The target is an OmpA family protein from Acetobacteraceae, possibly a single domain of it.

Target sequence: MRPAFAAFALMAMLAAGCAMRPPVSELPPRIVFFSEDSSGLDESAAAVVSDAAALAKEYPNAPVRVLGYADPDGGPDYNKALSRARAERVATMLKEKGVAAERITIGARGPVPFELAPIESRRVEIKLGN

Starting minibinder: MEELLEKIKEKLEEFKEKIKKEPLNKSELERKLDETFVEVLILMREEAKKNPKSKRKYQFYLNIFYYEGQEAILEVLKSQ

The two are predicted to dock like this:
Amino acid sequence: MRPAFAAFALMAMLAAGCAMRPPVSELPPRIVFFSEDSSGLDESAAAVVSDAAALAKEYPNAPVRVLGYADPDGGPDYNKALSRARAERVATMLKEKGVAAERITIGARGPVPFELAPIESRRVEIKLGN
Amino acid sequence: MEELLEKIKEKLEEFKEKIKKEPLNKSELERKLDETFVEVLILMREEAKKNPKSKRKYQFYLNIFYYEGQEAILEVLKSQ
Repeated sequence: MRPAFAAFALMAMLAAGCAMRPPVSELPPRIVFFSEDSSGLDESAAAVVSDAAALAKEYPNAPVRVLGYADPDGGPDYNKALSRARAERVATMLKEKGVAAERITIGARGPVPFELAPIESRRVEIKLGN
Repeated sequence: MEELLEKIKEKLEEFKEKIKKEPLNKSELERKLDETFVEVLILMREEAKKNPKSKRKYQFYLNIFYYEGQEAILEVLKSQ
């Protein structure tokens, strides 16, 4: 145990770097929810974006897609602009947290349907890889 | 308000237990999270009927819920 424990601990530390990090294709998206008519990041949203930035730094070669959405209320031009503003705000914070700008792409998806509540559609999705 | 957060935590713990019972791929795990998310939205809608001011916190609750749900998915994927 003790000699194998020391060797195992060293191997575990090296393997932990690889084993603690699944392939980028297995990462679920990070999702940030917004209030009505807002692209602002509250404390909880900022925490989600900060975590996404840390994750992006663990996968330094992965592209980072930032996709903004809006609920269907309002006109299509307004909803497209709102979805873009949300994505841009998130992308700006990712850059502030050290994610290289050339890795980040922004998509404004405009309005999307919801089933139970409009907050389902008031979101940004942060996807690593593809 | 405090009761709603406790119910959301209960739903999150139920989800965490469900995803440990059998091996599931990423799509199946995300579907189960979405099912739990629907349950949370229903709880929020019922709370809003009793206390409309509680809606001010729903963004905050959902950001926490979805983040913790996604982290639980990632933990299961790392262990399979």

All structures and binding effects described here are computed predictions, not measurements.

The first design, Ile42Arg/Gln59Val, ranks about level with the start. In the binder's third helix, Gln59 hydrogen-bonds to the backbone of target Phe33 and to Ser35 in the following loop. Valine gives up these bonds but still lies against Phe33, Phe34 and Ser35. Position 42, in the second helix, only grazes target Leu116 with either side chain. Neither change is kept.

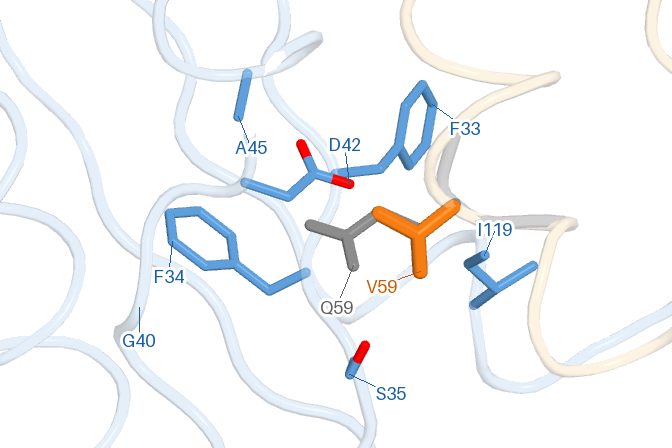
Gln59Val near target Phe33, Phe34 and Ser35, with the old side chain in gray, the new one in orange and target residues in blue. The close-ups each come from a single predicted structure, whose polar contacts are dashed; a bond that most other predictions lack is treated as absent in the text.

Tyr58Phe/Leu62Trp/Asn63Phe ranks far lower, and no reliable complex emerges. Binder Leu62 had rested against target Phe33 and Ile119, while Asn63 hydrogen-bonded to target Ser44 and the Phe33 backbone. Large rings may crowd this patch, and phenylalanine cannot make asparagine's side-chain bonds. Binder Tyr58 had been only marginally involved.

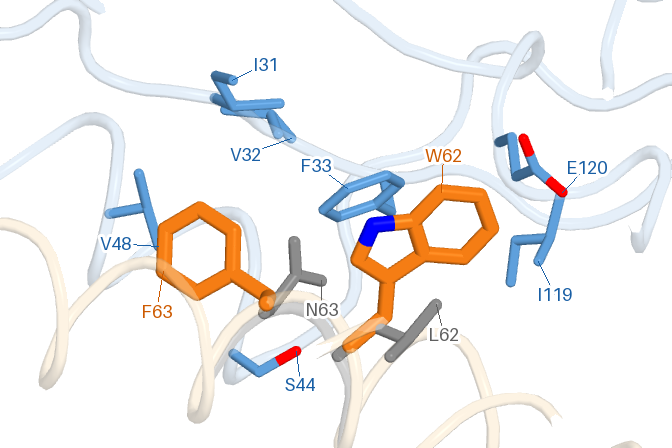
Asn63Phe and Leu62Trp laid onto the earlier pose, near target Phe33, Ser44 and Ile119.

Tyr67His is predicted to bind much more tightly. Like tyrosine, this third-helix histidine hydrogen-bonds to Asp51 on a target helix, but it also touches Val48. Elsewhere, binder Glu30 and Ile73 gain contact with target Pro28, and binder Leu77 with target Pro22. The shorter polar ring probably lets the binder settle more closely. This becomes the working design.

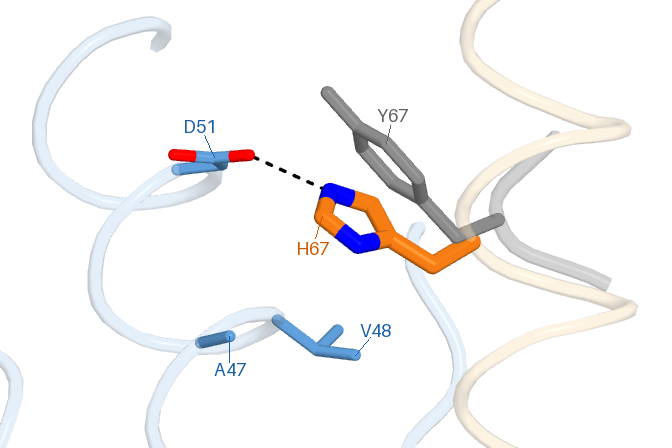
Tyr67His beside target Ala47, Val48 and Asp51.

Gln59Ile is predicted to weaken binding. Isoleucine touches target Phe34, Ser35 and Ile119, but leaves Phe33 and forms none of glutamine's hydrogen bonds. That loss is a plausible cost, although valine also lacked the bonds and had no evident penalty in its design.

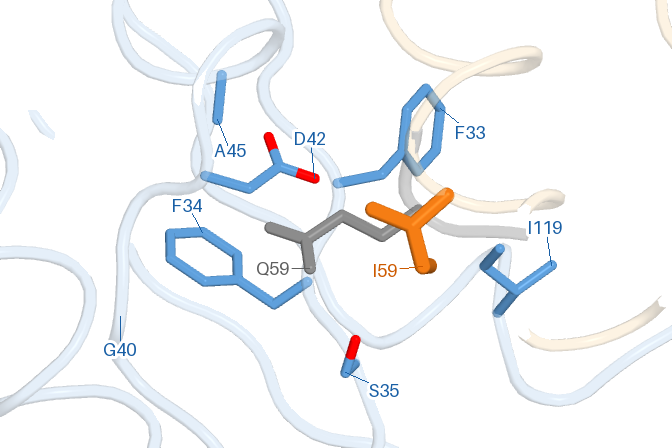
Gln59Ile near target Phe33, Phe34, Ser35 and Ile119.

Leu41Val/Gln59Asn/Glu71Lys ranks lower than the working design. In the second helix, Val41 keeps contact with target Leu116 but no longer reaches Glu120. Binder Asn59 bonds to target Ser35 and Asp42, losing the Phe33 backbone. Lys71, in the third helix, trades a salt bridge with target Arg30 for one with Asp51. The new polar pairs apparently do not repay the losses, though no single change can be blamed.

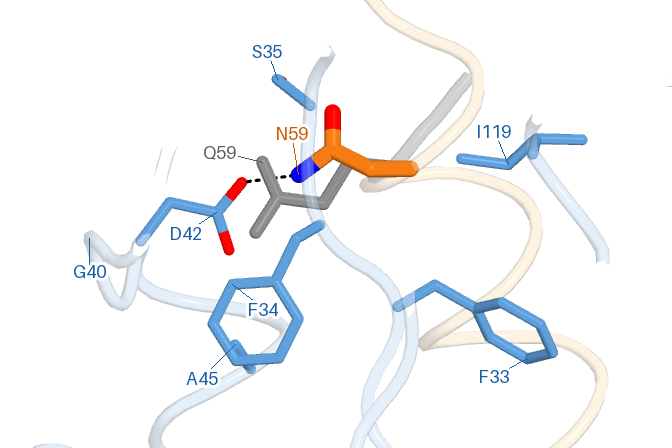
Gln59Asn near target Phe33, Ser35 and Asp42.

His67Phe is expected to hurt. Phenylalanine still meets target Val48 and Asp51 but cannot hydrogen-bond to the carboxylate, and the contacts of binder Glu30 and Leu77 with the target's prolines disappear. Together with the tyrosine result, this suggests that position 67 needs both a compact ring and a hydrogen-bond donor.

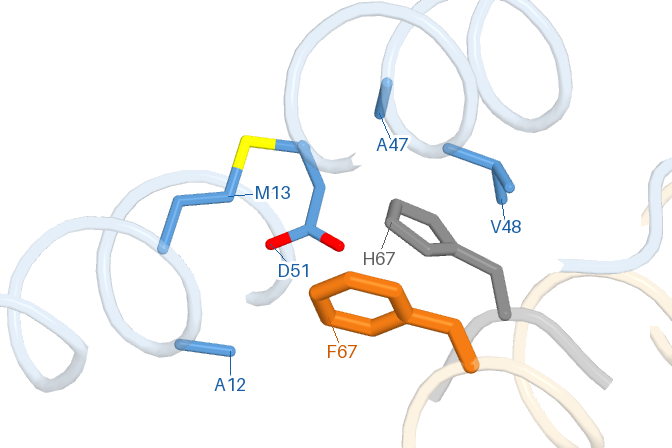
His67Phe beside target Val48 and Asp51.

With Gln59Met, the binder is predicted to bind more weakly. Methionine spans target Phe33, Phe34, Ser35 and Asp42 without replacing glutamine's hydrogen bonds. Broader nonpolar contact seems to offer little along this polar loop.

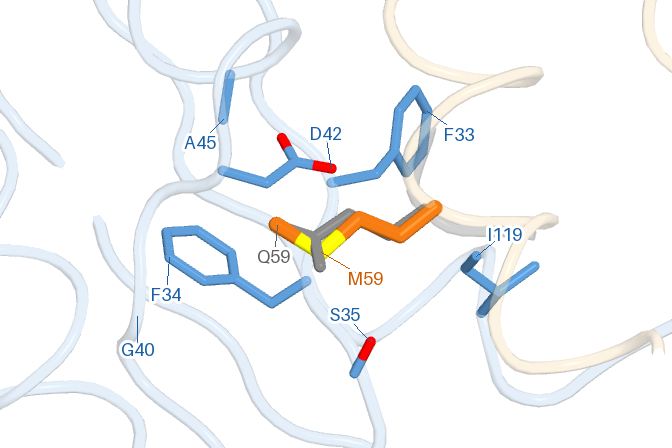
Gln59Met near target Phe33, Phe34, Ser35 and Asp42.

Gln70Phe/Leu74Ile is predicted to be roughly neutral. Further along the third helix, Phe70 covers the target from Pro28 to Ile31, but the hydrogen bonds from this position to Pro29 and Arg30 are lost, as is the salt bridge between binder Glu71 and Arg30. Position 74 remains peripheral. Added surface contact may just offset the polar losses, and the working design stays as it is.

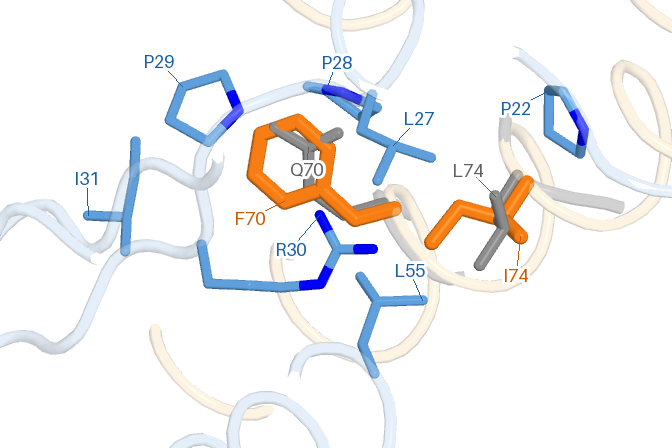
Gln70Phe and Leu74Ile near target Pro28, Pro29, Arg30, Ile31 and Leu55.

Asn63Tyr/Ile73Met ranks far lower, with no dependable binding geometry. Binder Asn63 had fitted among target Phe33, Ser44 and Ala45, a space that may be too small for tyrosine. Replacing binder Ile73, which touched target Pro28, could also contribute.

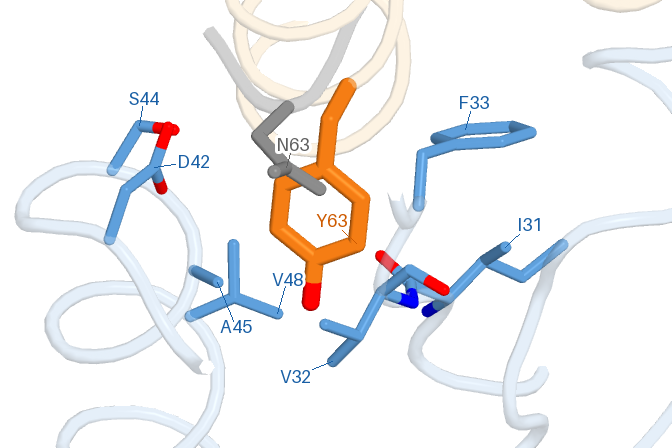
Asn63Tyr laid onto the earlier pose, near target Phe33, Ser44 and Ala45.

Tyr58Arg/Leu62Val/Leu74Ala is predicted to be strongly deleterious, and the binder's placement becomes uncertain. Binder positions 58 and 74 had made only glancing contacts, whereas Leu62 lay against target Phe33 and Ile119. Arginine at 58 might be repelled by target Arg122, but the three effects cannot be separated here.

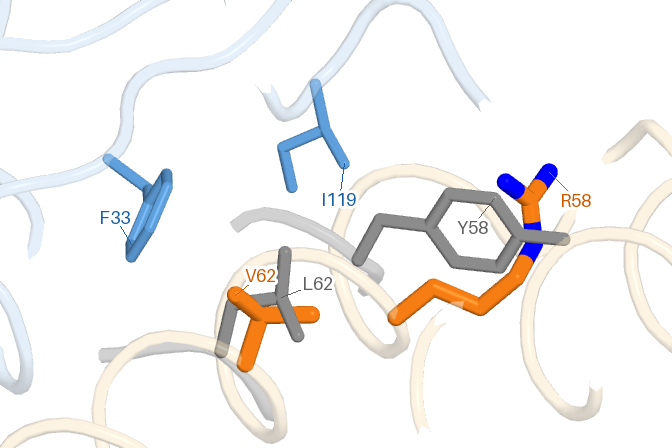
Leu62Val and Tyr58Arg near target Phe33 and Ile119.

Phe60Ile/Asn63Ala/Leu74Tyr is expected to hurt badly and yields no trustworthy complex. Binder Phe60 and Asn63 had both met target Ser44, and alanine removes the amide available for hydrogen bonding. Since a small residue at 63 also accompanies a steep fall, crowding is unlikely to be the whole explanation, though the other changes may matter.

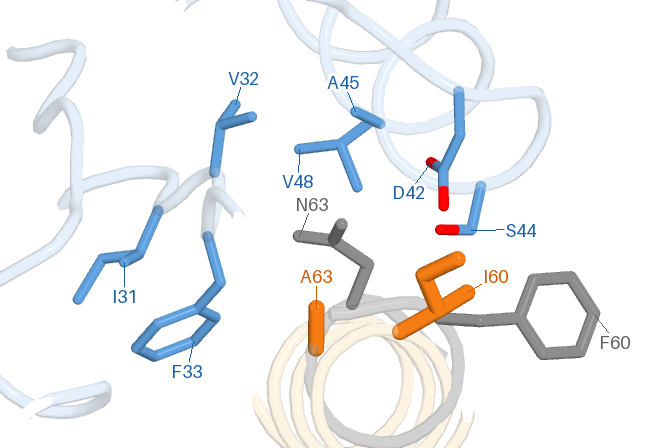
Asn63Ala and Phe60Ile laid onto the earlier pose, near target Phe33, Ser44 and Ala45.

His67Phe/Gln70Tyr ranks far lower, leaving the binding mode unresolved. Phe67 cannot bond to target Asp51, and Tyr70 replaces the glutamine that held the target's Pro29 backbone. The fall exceeds that of His67Phe alone, so tyrosine appears to add a cost in this setting, perhaps by removing a second polar anchor.

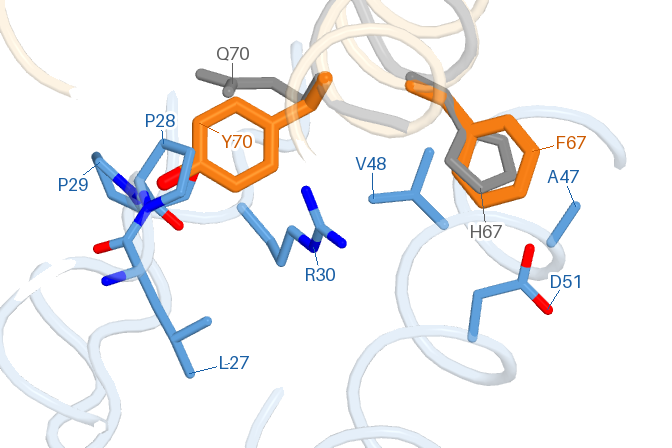
Gln70Tyr and His67Phe laid onto the earlier pose, near target Pro29, Arg30 and Asp51.

Gln59Thr/Asn63Thr/Leu77Gln is predicted to weaken binding greatly, and no convincing arrangement is found. Both binder amides that bonded to the target's Phe33 backbone are replaced by shorter side chains, which may not reach it. Near the end of the third helix, a polar residue also replaces the leucine that touched target Pro22.

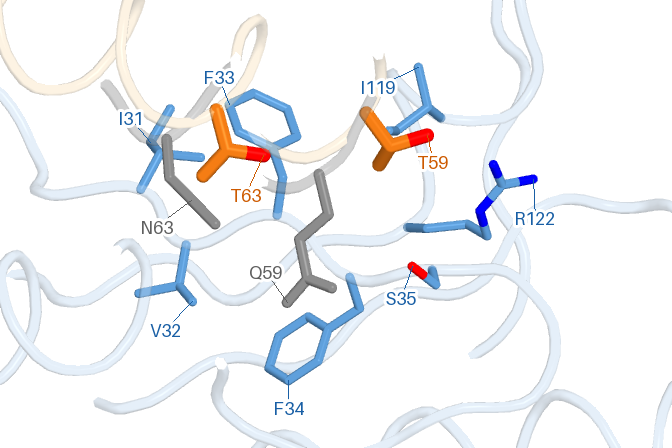
Gln59Thr and Asn63Thr laid onto the earlier pose, near target Phe33, Phe34 and Ser35.

Lys26His/Leu62Val is predicted to strengthen binding greatly. His26, in the second helix, stays against target Glu26 but drops lysine's bond to the Ser25 backbone. Binder Val62 keeps leucine's partners, Phe33 and Ile119. Binder Gln59 gains a bond to the target's Gly40 backbone, and binder Ile64 and His67 reach target Ser44 and Ala47, while some contact with Pro28 and Glu120 is lost. A smaller residue at 62 may let the helix sit closer, although neither change is tested alone. Valine is evidently acceptable, which points to its companions in Tyr58Arg/Leu62Val/Leu74Ala as the likelier trouble. Both changes enter the working design.

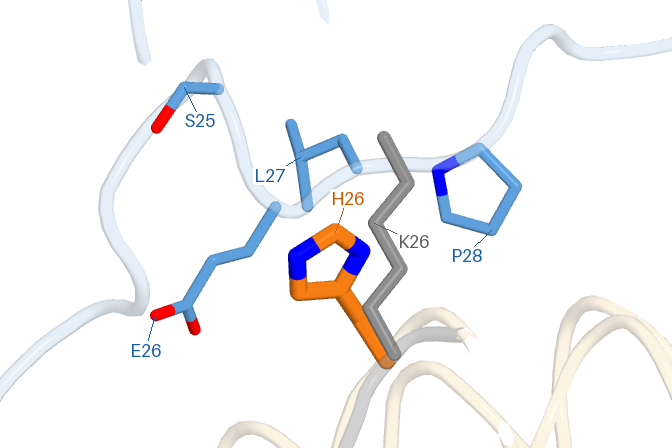
Lys26His beside target Ser25, Glu26 and Leu27.

Phe37Met/Glu71His ranks far lower and cannot be placed reliably on the target. Phe37, in the second helix, had leaned against target Phe33, and binder Glu71 had paired with target Arg30. Histidine would ease the like-charge approach to target Asp51, but giving up the salt bridge, the aromatic contact or both probably costs more.

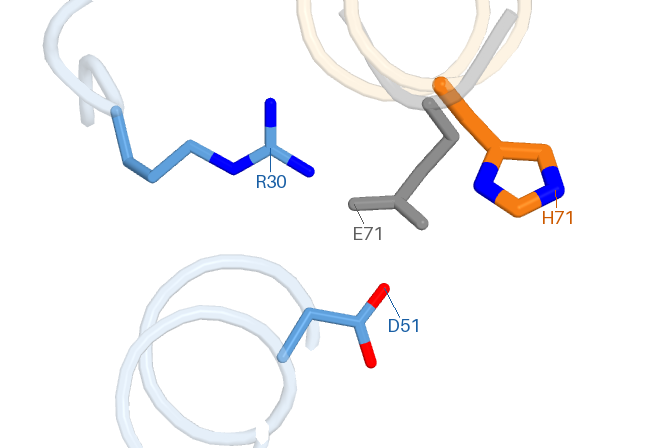
Glu71His near target Arg30 and Asp51.

Glu6Arg/Tyr58Glu/Gln59Thr is predicted to be beneficial. Where tyrosine only brushed target Ile119, binder Glu58 rests against it and forms a salt bridge with Arg122. Binder Thr59 gives up the bonds to the target's Phe33 and Gly40 backbones but bonds to both the backbone and side chain of Ser35. Binder Asn63 loses its bond to target Ser44, and Arg6, in the first helix, makes no steady contact. The new charge pair is a plausible source of the gain, though it is not isolated. All three changes pass into the working design.

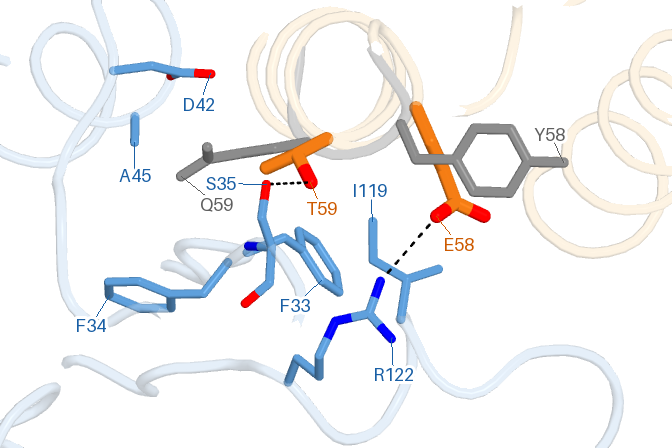
Gln59Thr and Tyr58Glu near target Phe34, Ser35, Ile119 and Arg122.

Phe60Ala/Asn63Pro/Leu77Gly is predicted to be strongly deleterious, with no credible complex. The smaller residues at binder positions 60 and 77 would shed contact with target Ser44 and Pro22, and proline cannot supply asparagine's bond to the Phe33 backbone. Proline and glycine may also destabilize the third helix itself.

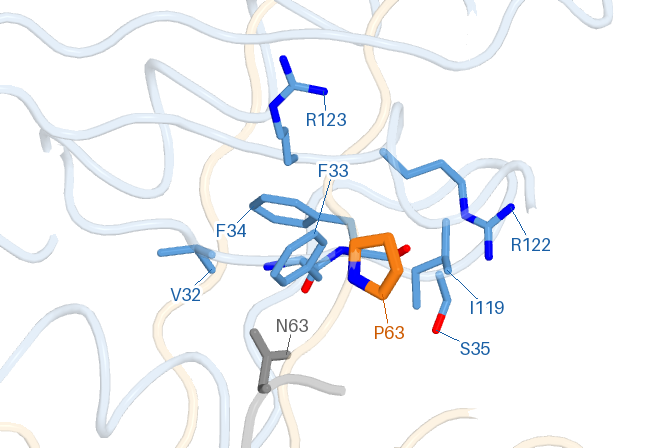
Asn63Pro laid onto the earlier pose, near target Val32, Phe33 and Phe34.

The best design overall is Glu6Arg/Lys26His/Tyr58Glu/Gln59Thr/Leu62Val/Tyr67His, which ranks far higher than the start and has a confidently predicted interface.

Final sequence: MEELLRKIKEKLEEFKEKIKKEPLNHSELERKLDETFVEVLILMREEAKKNPKSKRKETFYVNIFYHEGQEAILEVLKSQ

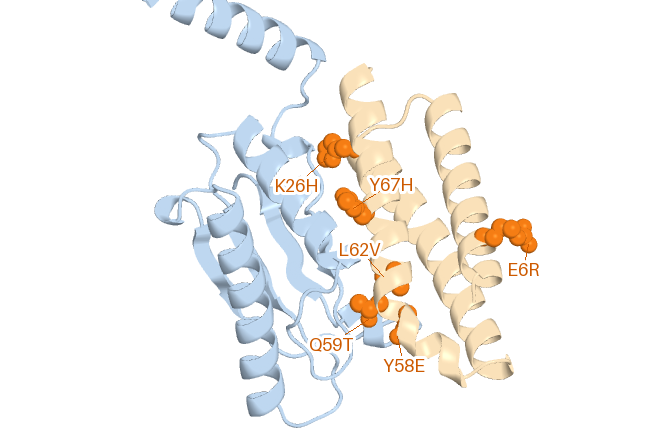
The final complex, with the target in pale blue, the binder in pale orange and side chains that differ from the start as orange spheres.

The predictions favor a binder whose third helix combines close nonpolar contact with well-placed polar groups. Target Phe33 is the center, surrounded by binder Phe37, Val62, Asn63 and Tyr66, while binder Val38, Leu41 and Ile42 cover target Leu116. The clearest preference is for histidine at 67, a compact donor to target Asp51. Asparagine at 63 appears worth keeping for its bond to the Phe33 backbone: every design replacing it ranks far lower, though each carries other changes too.

The favored design also has a modest aliphatic side chain at 62, a hydrogen-bonding residue at 59 facing target Ser35, glutamine at 70 for the target's Pro29 backbone, and glutamates at 58 and 71 opposite target Arg122 and Arg30. The predictions argue against isoleucine or methionine at 59 and phenylalanine at 67. Less directly, they discourage bulky rings at 62 and 63, a positive charge at 58, and helix-breaking residues along the binding face.